# Editing a minibinder against a Pseudomonas tail fiber assembly protein

The target is a tail fiber assembly protein from Pseudomonas.

Target sequence: MKYYINRATGEIFAFESDGSQDSYISPGLELLDEKGLAEARAAQEAALRTPEVVLQEANSQRYALLVSAGLRIAPLQYAVDLGEATDAESASLPLWKRYYLAVNRVSDQAGFPATINWPDQPV

Starting binder sequence: SMQEAIEGFRDALKDLIEEELEDPEIKEVFKDTVDIMKQDAEEAIEKNPEKREELMQFYKENAGQIKKMMLEVAEAEENQ

In silico complex, binder last:
Amino acid sequence: MKYYINRATGEIFAFESDGSQDSYISPGLELLDEKGLAEARAAQEAALRTPEVVLQEANSQRYALLVSAGLRIAPLQYAVDLGEATDAESASLPLWKRYYLAVNRVSDQAGFPATINWPDQPV
Amino acid sequence: SMQEAIEGFRDALKDLIEEELEDPEIKEVFKDTVDIMKQDAEEAIEKNPEKREELMQFYKENAGQIKKMMLEVAEAEENQ
């Protein structure tokens, strides 16, 4: 495959290297070498990462981790509430609750949403 | 008014999420996170009312992911 870019739009096009598709190559396209292709793909990805996209991705991860932690907390909370928790369950519940709170509070970190220190899951 | 529009959106999102959480056991597991997400959605729309439709779509997509996780939990319990 040989790769061309439209510098006005940033769009990248792929054509067969054997010349079979050369009649489809618009005159304004620029041929990319391997380094140029890597640079063009990096620029395309960076342009898609607007501040809004970065924030949305951070919040989507935060919500997924909150749900996952809630699934761990619920059975532990039931065992404790019923007086049926093992020693391990009784020790585990507050660790998962602290993790839940820390995940929720990543939005308070100074670097949020661009740089996030995700808390470590309990064992 | 903007306040009325925000309340209308909040009610619509609440109905969507509560419909997905009608199973009492599943509802309890996800309730706290759904409440956090609803409050975040209300705050985001209040701060950026011109982006209301975009933000509604984003939070509807996240509610869909929560529904998917609920269904996976229900399927795992059924197969045990």
């Amino acid at each position: 495959m040989k790769y061309y870019i439209n510098r006005a739009t940033g769009e990248i096009f792929a054509f067969e290297s054997d010349g079979s598709q050369d009649s489809y190559i618009s005159p304004g396209l620029e041929l990319l070498d391997e380094k140029g292709l890597a640079e063009a793909r990096a620029a395309q990805e960076a342009a898609l990462r607007t501040p809004e996209v970065v924030l949305q991705e951070a919040n989507s991860q935060r919500y997924a981790l909150l749900v996952s932690a809630g699934l761990r907390i619920a059975p532990l909370q039931y065992a404790v509430d019923l007086g049926e928790a093992t020693d391990a369950e009784s020790a585990s519940l507050p660790l998962w609750k602290r993790y839940y709170l820390a995940v929720n509070r990543v939005s308070d970190q100074a670097g949020f949403p661009a740089t996030i220190n995700w808390p470590d899951q309990p064992v | 008014s903007m306040q009325e529009a925000i309340e209308g959106f909040r009610d619509a999102l609440k109905d969507l999420i509560e419909e997905e959480l009608e199973d009492p056991e599943i509802k309890e597991v996800f309730k706290d996170t759904v409440d956090i997400m609803k409050q975040d959605a209300e705050e985001a729309i209040e701060k950026n009312p011109e982006k209301r439709e975009e933000l509604m779509q984003f939070y509807k997509e996240n509610a869909g992911q929560i529904k998917k996780m609920m269904l996976e939990v229900a399927e795992a319990e059924e197969n045990q």

All the structures and binding effects described here come from computation, and none from measurement.

## The loop and helix 2

The first design makes the edit N48E in the starting binder, which is the initial incumbent, or best design so far. N48 sits in a loop and has no lasting contact with the target. The modelled interface deteriorates, and the edit is dropped. The variant cannot be placed reliably on the target, so its contacts are unknown. One possibility is that the added negative charge is repelled by the target's nearby E52.

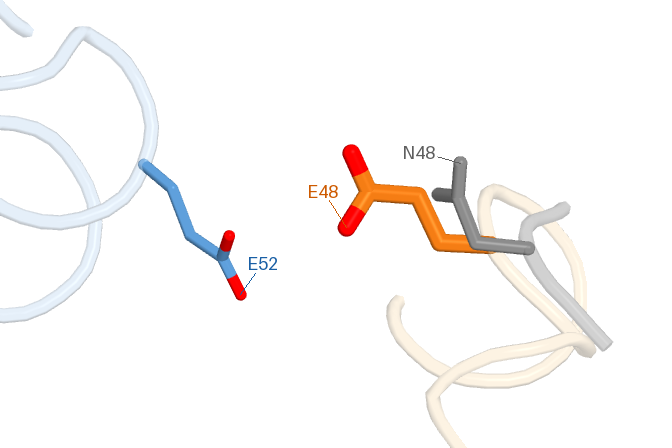
N48E near target E52, with the variant laid onto the incumbent's pose, the old side chain in gray, the new one in orange and the target residue in blue. Each close-up shows one of several predicted models, with close polar atoms joined by dashes; the text goes by what most predictions agree on, which may be fewer bonds.

Next comes I36Q, in helix 2, where the isoleucine rests against the target's L66 and Y100. The modelled interaction gets much weaker, and no dependable binding arrangement emerges. Glutamine brings a polar amide to a leucine and an aromatic ring, where it would probably shed water without finding good hydrogen bonds in return.

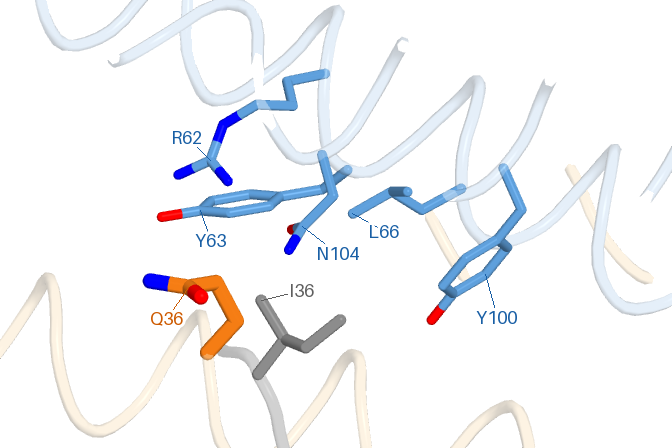
I36Q among target residues R62, Y63, L66, Y100 and N104.

F30K replaces a helix 2 phenylalanine that lies against the target's V67 and L71. Here the modelled interface deteriorates sharply, leaving the binder's position uncertain. Valine and leucine offer nothing to balance a charge, so a lysine is likely a poor substitute for a broad nonpolar ring.

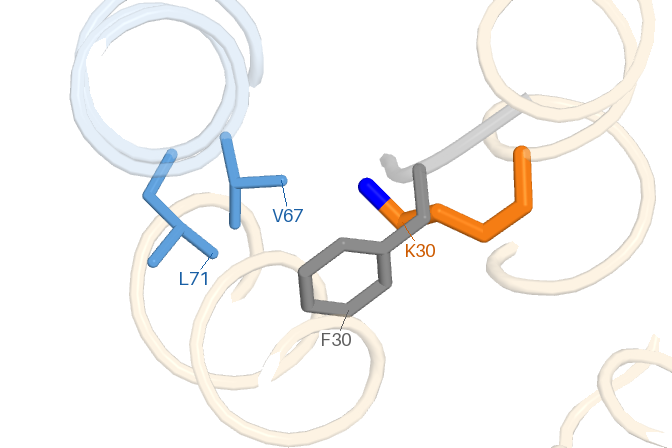
F30K beside target V67 and L71, with the variant laid onto the incumbent's pose.

Farther along helix 2, D40 forms a salt bridge with the target's R62, and both touches and hydrogen-bonds to its Y63. With D40N, the modelled interaction becomes far weaker, and no reliable complex is predicted. Asparagine has nearly the shape of aspartate but is neutral, which suggests that the negative charge facing the arginine is what matters.

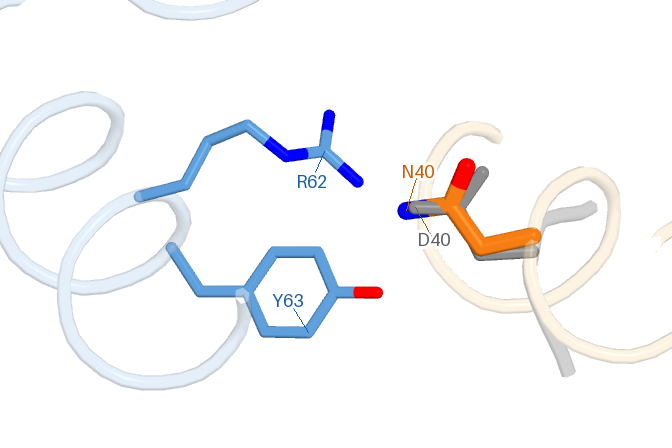
D40N facing target R62 and Y63, overlaid on the incumbent's pose.

## The middle of helix 2, facing target L66 and V67

The starting binder is still the incumbent for V29I/T33F. V29 only grazes the target's G70 and A74. T33 sits against the target's L66 and V67 and hydrogen-bonds to its Y100 through both side chain and backbone. The modelled interface deteriorates, with no trustworthy structure to inspect. Both edits add bulk, so crowding is plausible, but their effects cannot be separated.

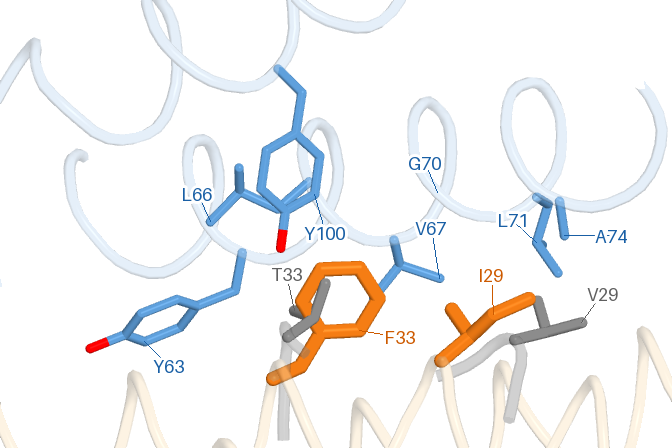
V29I/T33F with target residues including L66, V67, G70, A74 and Y100.

T33F/K51H pairs the same replacement of the threonine with an edit to the loop lysine, which forms a salt bridge with the target's E52. The result is a much weaker modelled interaction and an unresolved placement. The ring at 33 may be too large, and a mostly neutral histidine would be unlikely to keep the salt bridge. Either could contribute.

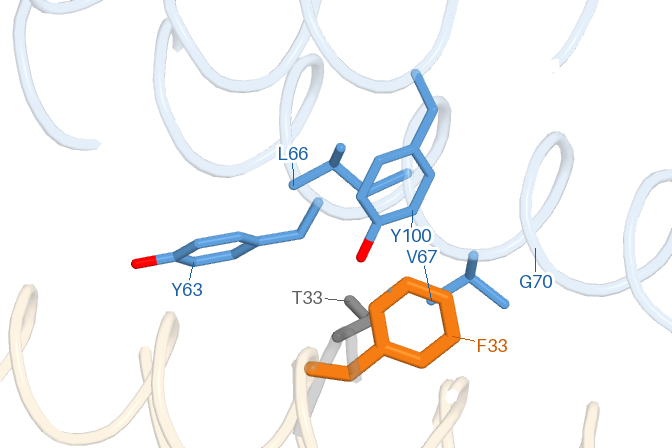
The T33F edit of this pair, with target Y63, L66, V67, G70 and Y100.

In T33K/I36T, both edited residues start out touching the target's L66 and Y100, from neighboring turns of the helix. The modelled interface deteriorates severely, and the binder finds no convincing position. A charge at 33 and a smaller, polar residue at 36 probably leave this face too hydrophilic for the surface opposite.

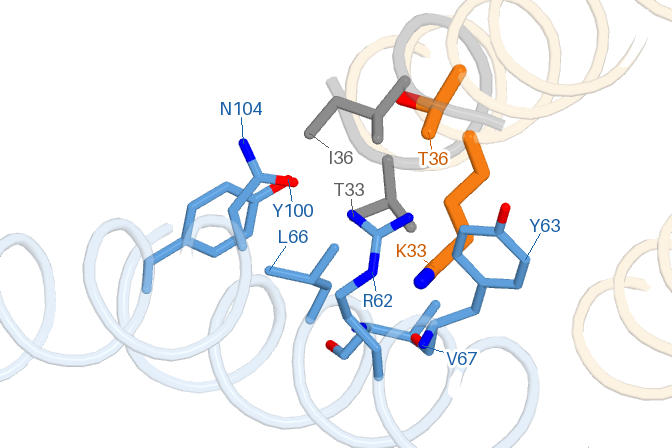
T33K/I36T laid onto the incumbent's pose, near target residues including Y63, L66, V67 and Y100.

M2E/T33V changes a helix 1 methionine with no regular target contact, along with the threonine that touches the target's L66, V67 and Y100. The modelled interface improves greatly, and this design becomes the incumbent, carrying both edits forward.

E2 makes no lasting contact either, while V33 nestles against the target's Y63, L66 and V67, without the hydrogen bonds to Y100. Elsewhere, binder E25 gains contact with target A74, binder I66 with target Y63, and binder M70 with target V67. The binder's F30 leaves target V67 and L71, and its Y59 loses a hydrogen bond to target Y63. Valine is about the size of threonine, with a methyl in place of the hydroxyl, so it plausibly suits this nonpolar patch without crowding it. That makes T33V the likelier cause, although neither edit is tested alone.

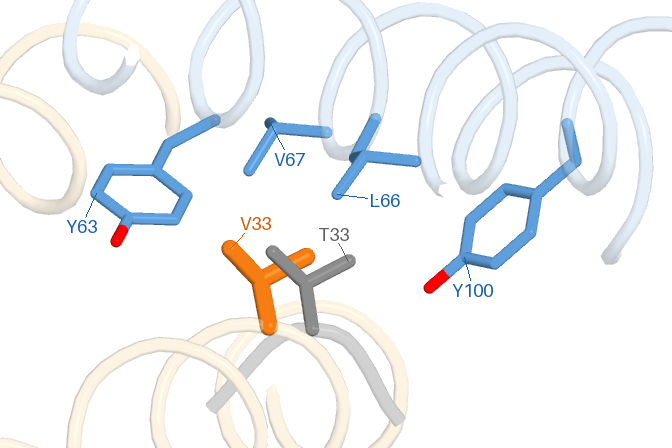
T33V with target Y63, L66, V67 and Y100.

From this incumbent, V33F/M37N alters the valine on that patch and a methionine one turn along, which leans on the target's Y63. The modelled interaction gets far weaker, and the new contacts cannot be read with confidence. Phenylalanine may overfill the valine's space, while the short, polar asparagine may leave the tyrosine poorly covered.

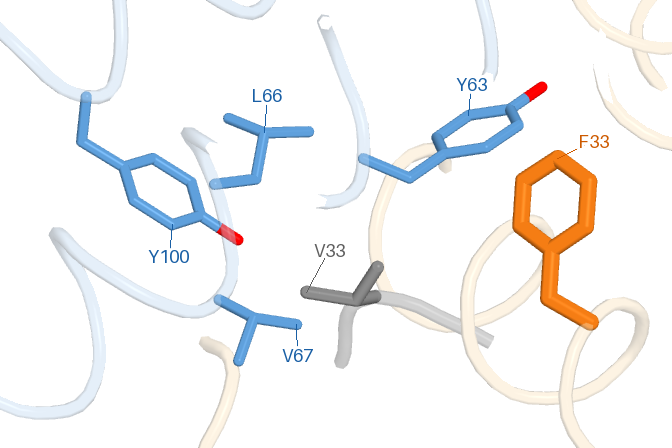
The V33F edit, overlaid on the incumbent's pose with target Y63, L66, V67 and Y100.

## Helices 2 and 3 around target Y63 and V67

M70F edits a helix 3 methionine that touches the target's V67 and L71. The modelled interface deteriorates. F70 makes no consistent contact, and the binder's I66 also comes away from target V67. Both side chains are hydrophobic, so shape is the likely difference: a flexible methionine can bend toward a surface that a rigid ring misses.

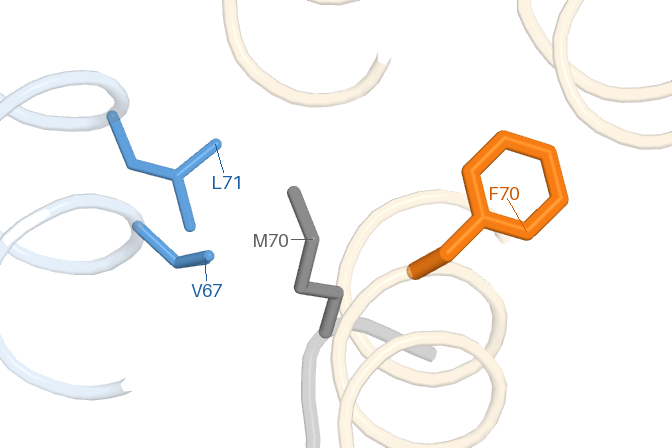
M70F with target V67 and L71.

The next design is E25M/I66M. In helix 2, E25 lies against the target's A74 and Y78, and in helix 3, I66 meets its Y63 and V67. The modelled interaction is essentially unchanged, so the incumbent stays. M25 keeps the same neighbors and adds target P75, while M66 keeps target Y63 and trades V67 for A64. These positions may tolerate methionine, though a gain at one could also be hiding a loss at the other.

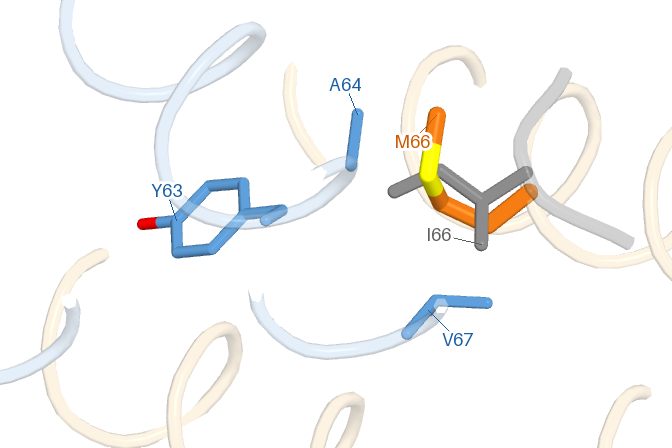
The I66M edit beside target Y63, A64 and V67.

M37F/M70F puts rings in place of the methionine on the target's Y63 and the methionine on its V67 and L71. The modelled interaction gets weaker. F37 still touches target Y63, and F70 reaches only V67. The binder's I26, F30 and F58 pick up target L71, V67 and E52, respectively, but its Y59 loses target Y63 and its I66 loses target V67. Since M70F is unfavorable by itself, this result says little about phenylalanine at 37.

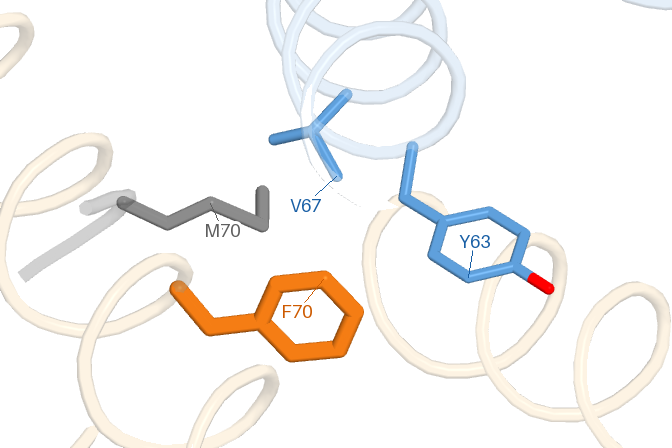
M70F with target Y63 and V67, the incumbent laid onto the variant's pose.

E25V/V33M shortens the residue beside the target's A74 and Y78 and lengthens the one on its Y63, L66 and V67. A large deterioration of the modelled interface follows. V25 touches only target Y78, M33 keeps the valine's partners, and binder I66 again loses target V67. These modest changes do not explain so large an effect. The longer residue at 33 may fit less snugly, but E25V could share the responsibility.

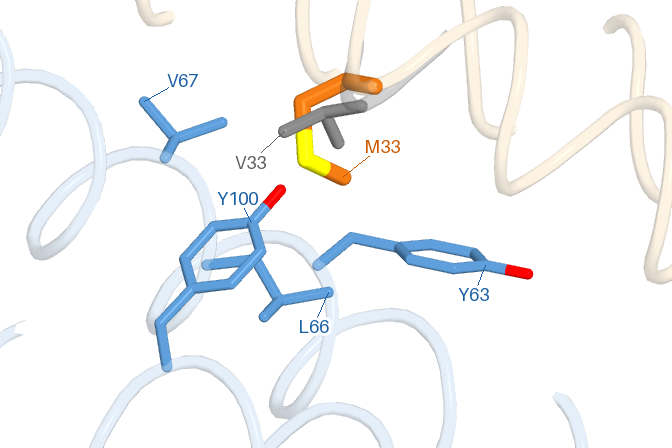
The V33M edit among target Y63, L66, V67 and Y100.

M37G removes the helix 2 side chain that rests on the target's Y63. The modelled interaction weakens greatly, and the prediction settles on no clear complex. Glycine has no side chain to cover the ring and also tends to destabilize helices, so both packing and the binder's own structure may suffer.

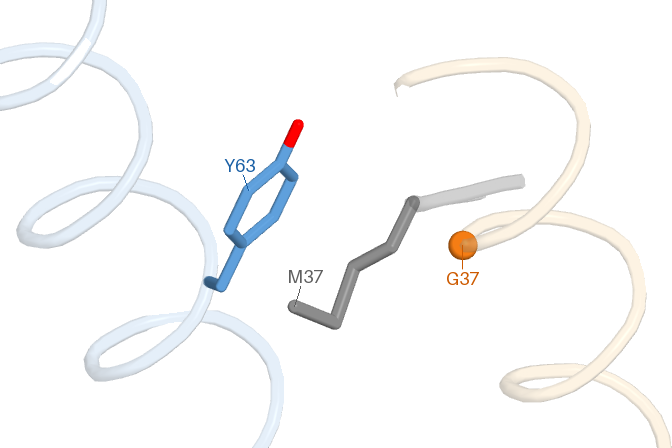
M37G opposite target Y63, with the variant laid onto the incumbent's pose.

V33Y changes only the valine that meets the target's Y63, L66 and V67. The modelled interface deteriorates steeply, with no reliable placement. This time the loss belongs to position 33 alone. Together with the designs carrying phenylalanine, lysine or methionine there, it suggests a site with room for only a small side chain.

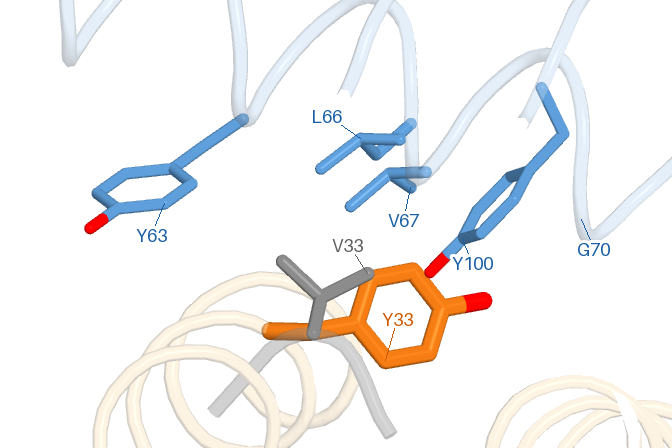
V33Y with target Y63, L66, V67, G70 and Y100.

## The flanks of the interface

K38E reverses the charge of a helix 2 residue that has no sustained contact with the target. The modelled interaction gets stronger, and K38E joins M2E/T33V in the new incumbent.

E38 does not engage the target either. The binder's I26 and F30 gain contacts with target L71 and V67, respectively, while its E25 leaves target A74 and comes near the like-charged D81. Binder K51 loses its salt bridge to target E52, and binder Y59 comes off target Y63. This mixture offers no clear explanation, and an indirect effect on overall charge or helix positioning is only a guess.

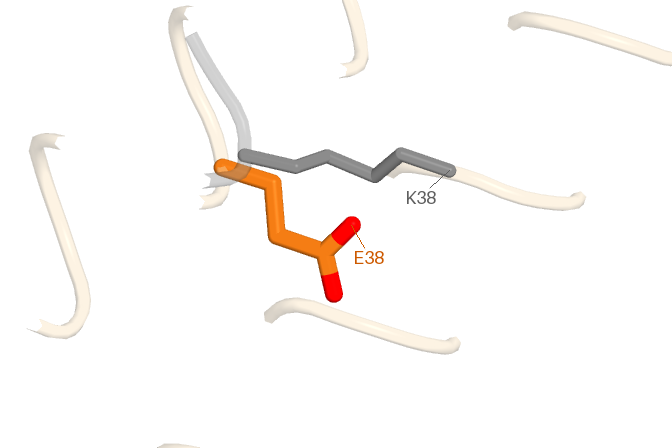
K38E, with no target residue close enough to be drawn.

N62H edits a helix 3 asparagine that, in this incumbent, hydrogen-bonds to the target's Q56 and touches its Y63. The modelled interface holds about level, and the edit is not kept. H62 lies against the target's Q56, N59, S60 and Y63, and binder Q65 gains contact with target S60. The broader packing may roughly offset the lost hydrogen bond.

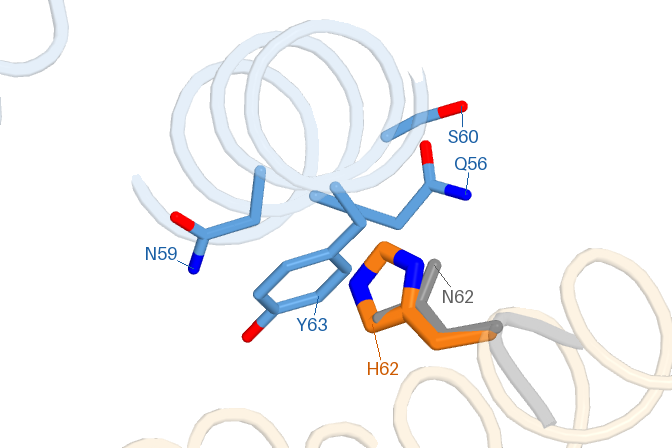
N62H among target Q56, N59, S60 and Y63.

F30D/A44I changes two helix 2 residues: the phenylalanine against the target's V67, and an alanine that just brushes its L55. The modelled interaction becomes much weaker, and no credible arrangement is found. Aspartate would put a charge beside a hydrophobic surface, as lysine would in F30K, although the extra bulk at 44 may also play a part.

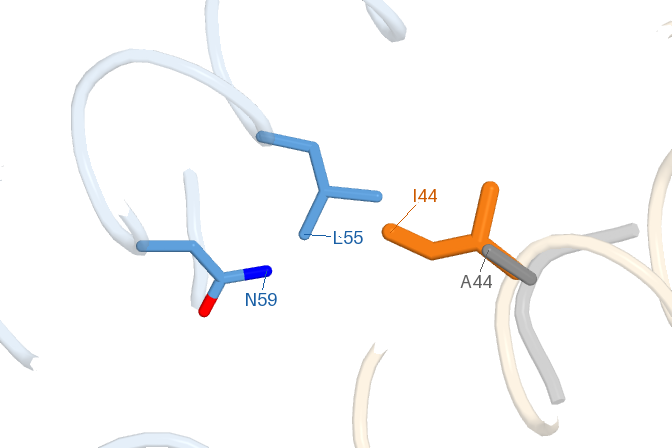
The A44I edit near target L55 and N59, overlaid on the incumbent's pose.

## The whole interface

The best design overall is M2E/T33V/K38E. Its modelled interface is greatly improved over the start and is predicted with confidence.

Final binder sequence: SEQEAIEGFRDALKDLIEEELEDPEIKEVFKDVVDIMEQDAEEAIEKNPEKREELMQFYKENAGQIKKMMLEVAEAEENQ

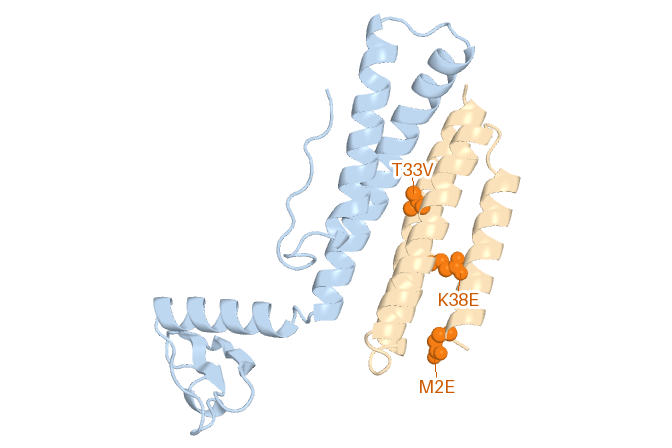
The final complex, with the target in pale blue, the binder in pale orange and the side chains changed by M2E/T33V/K38E as orange spheres.

The predictions favor a binder that covers the target's Y63, L66, V67 and L71 with a nonpolar helical face. On the binder, that means a compact valine at 33, hydrophobic side chains such as isoleucine at 36 and methionine at 37, and phenylalanine at 30, with I26 and V29 extending the surface. Beside this patch, they favor a negative charge at binder position 40, where aspartate pairs with target R62 and hydrogen-bonds to target Y63.

Around this center, the final model has binder D23 hydrogen-bonding to target Y78, binder N62 and Q65 to target Q56 and S60, and binder F58 and M69 adding packing from helix 3. Binder positions 25, 62 and 66 appear to allow some variation. Methionine is preferred to phenylalanine at 70, and glutamate to lysine at 38, the latter for no evident reason.

The edits to avoid, by these predictions, are large side chains at 33, charges at 30, polar residues at 36, removal of the side chain at 37, neutralizing D40, and an acid at 48 near the target's E52.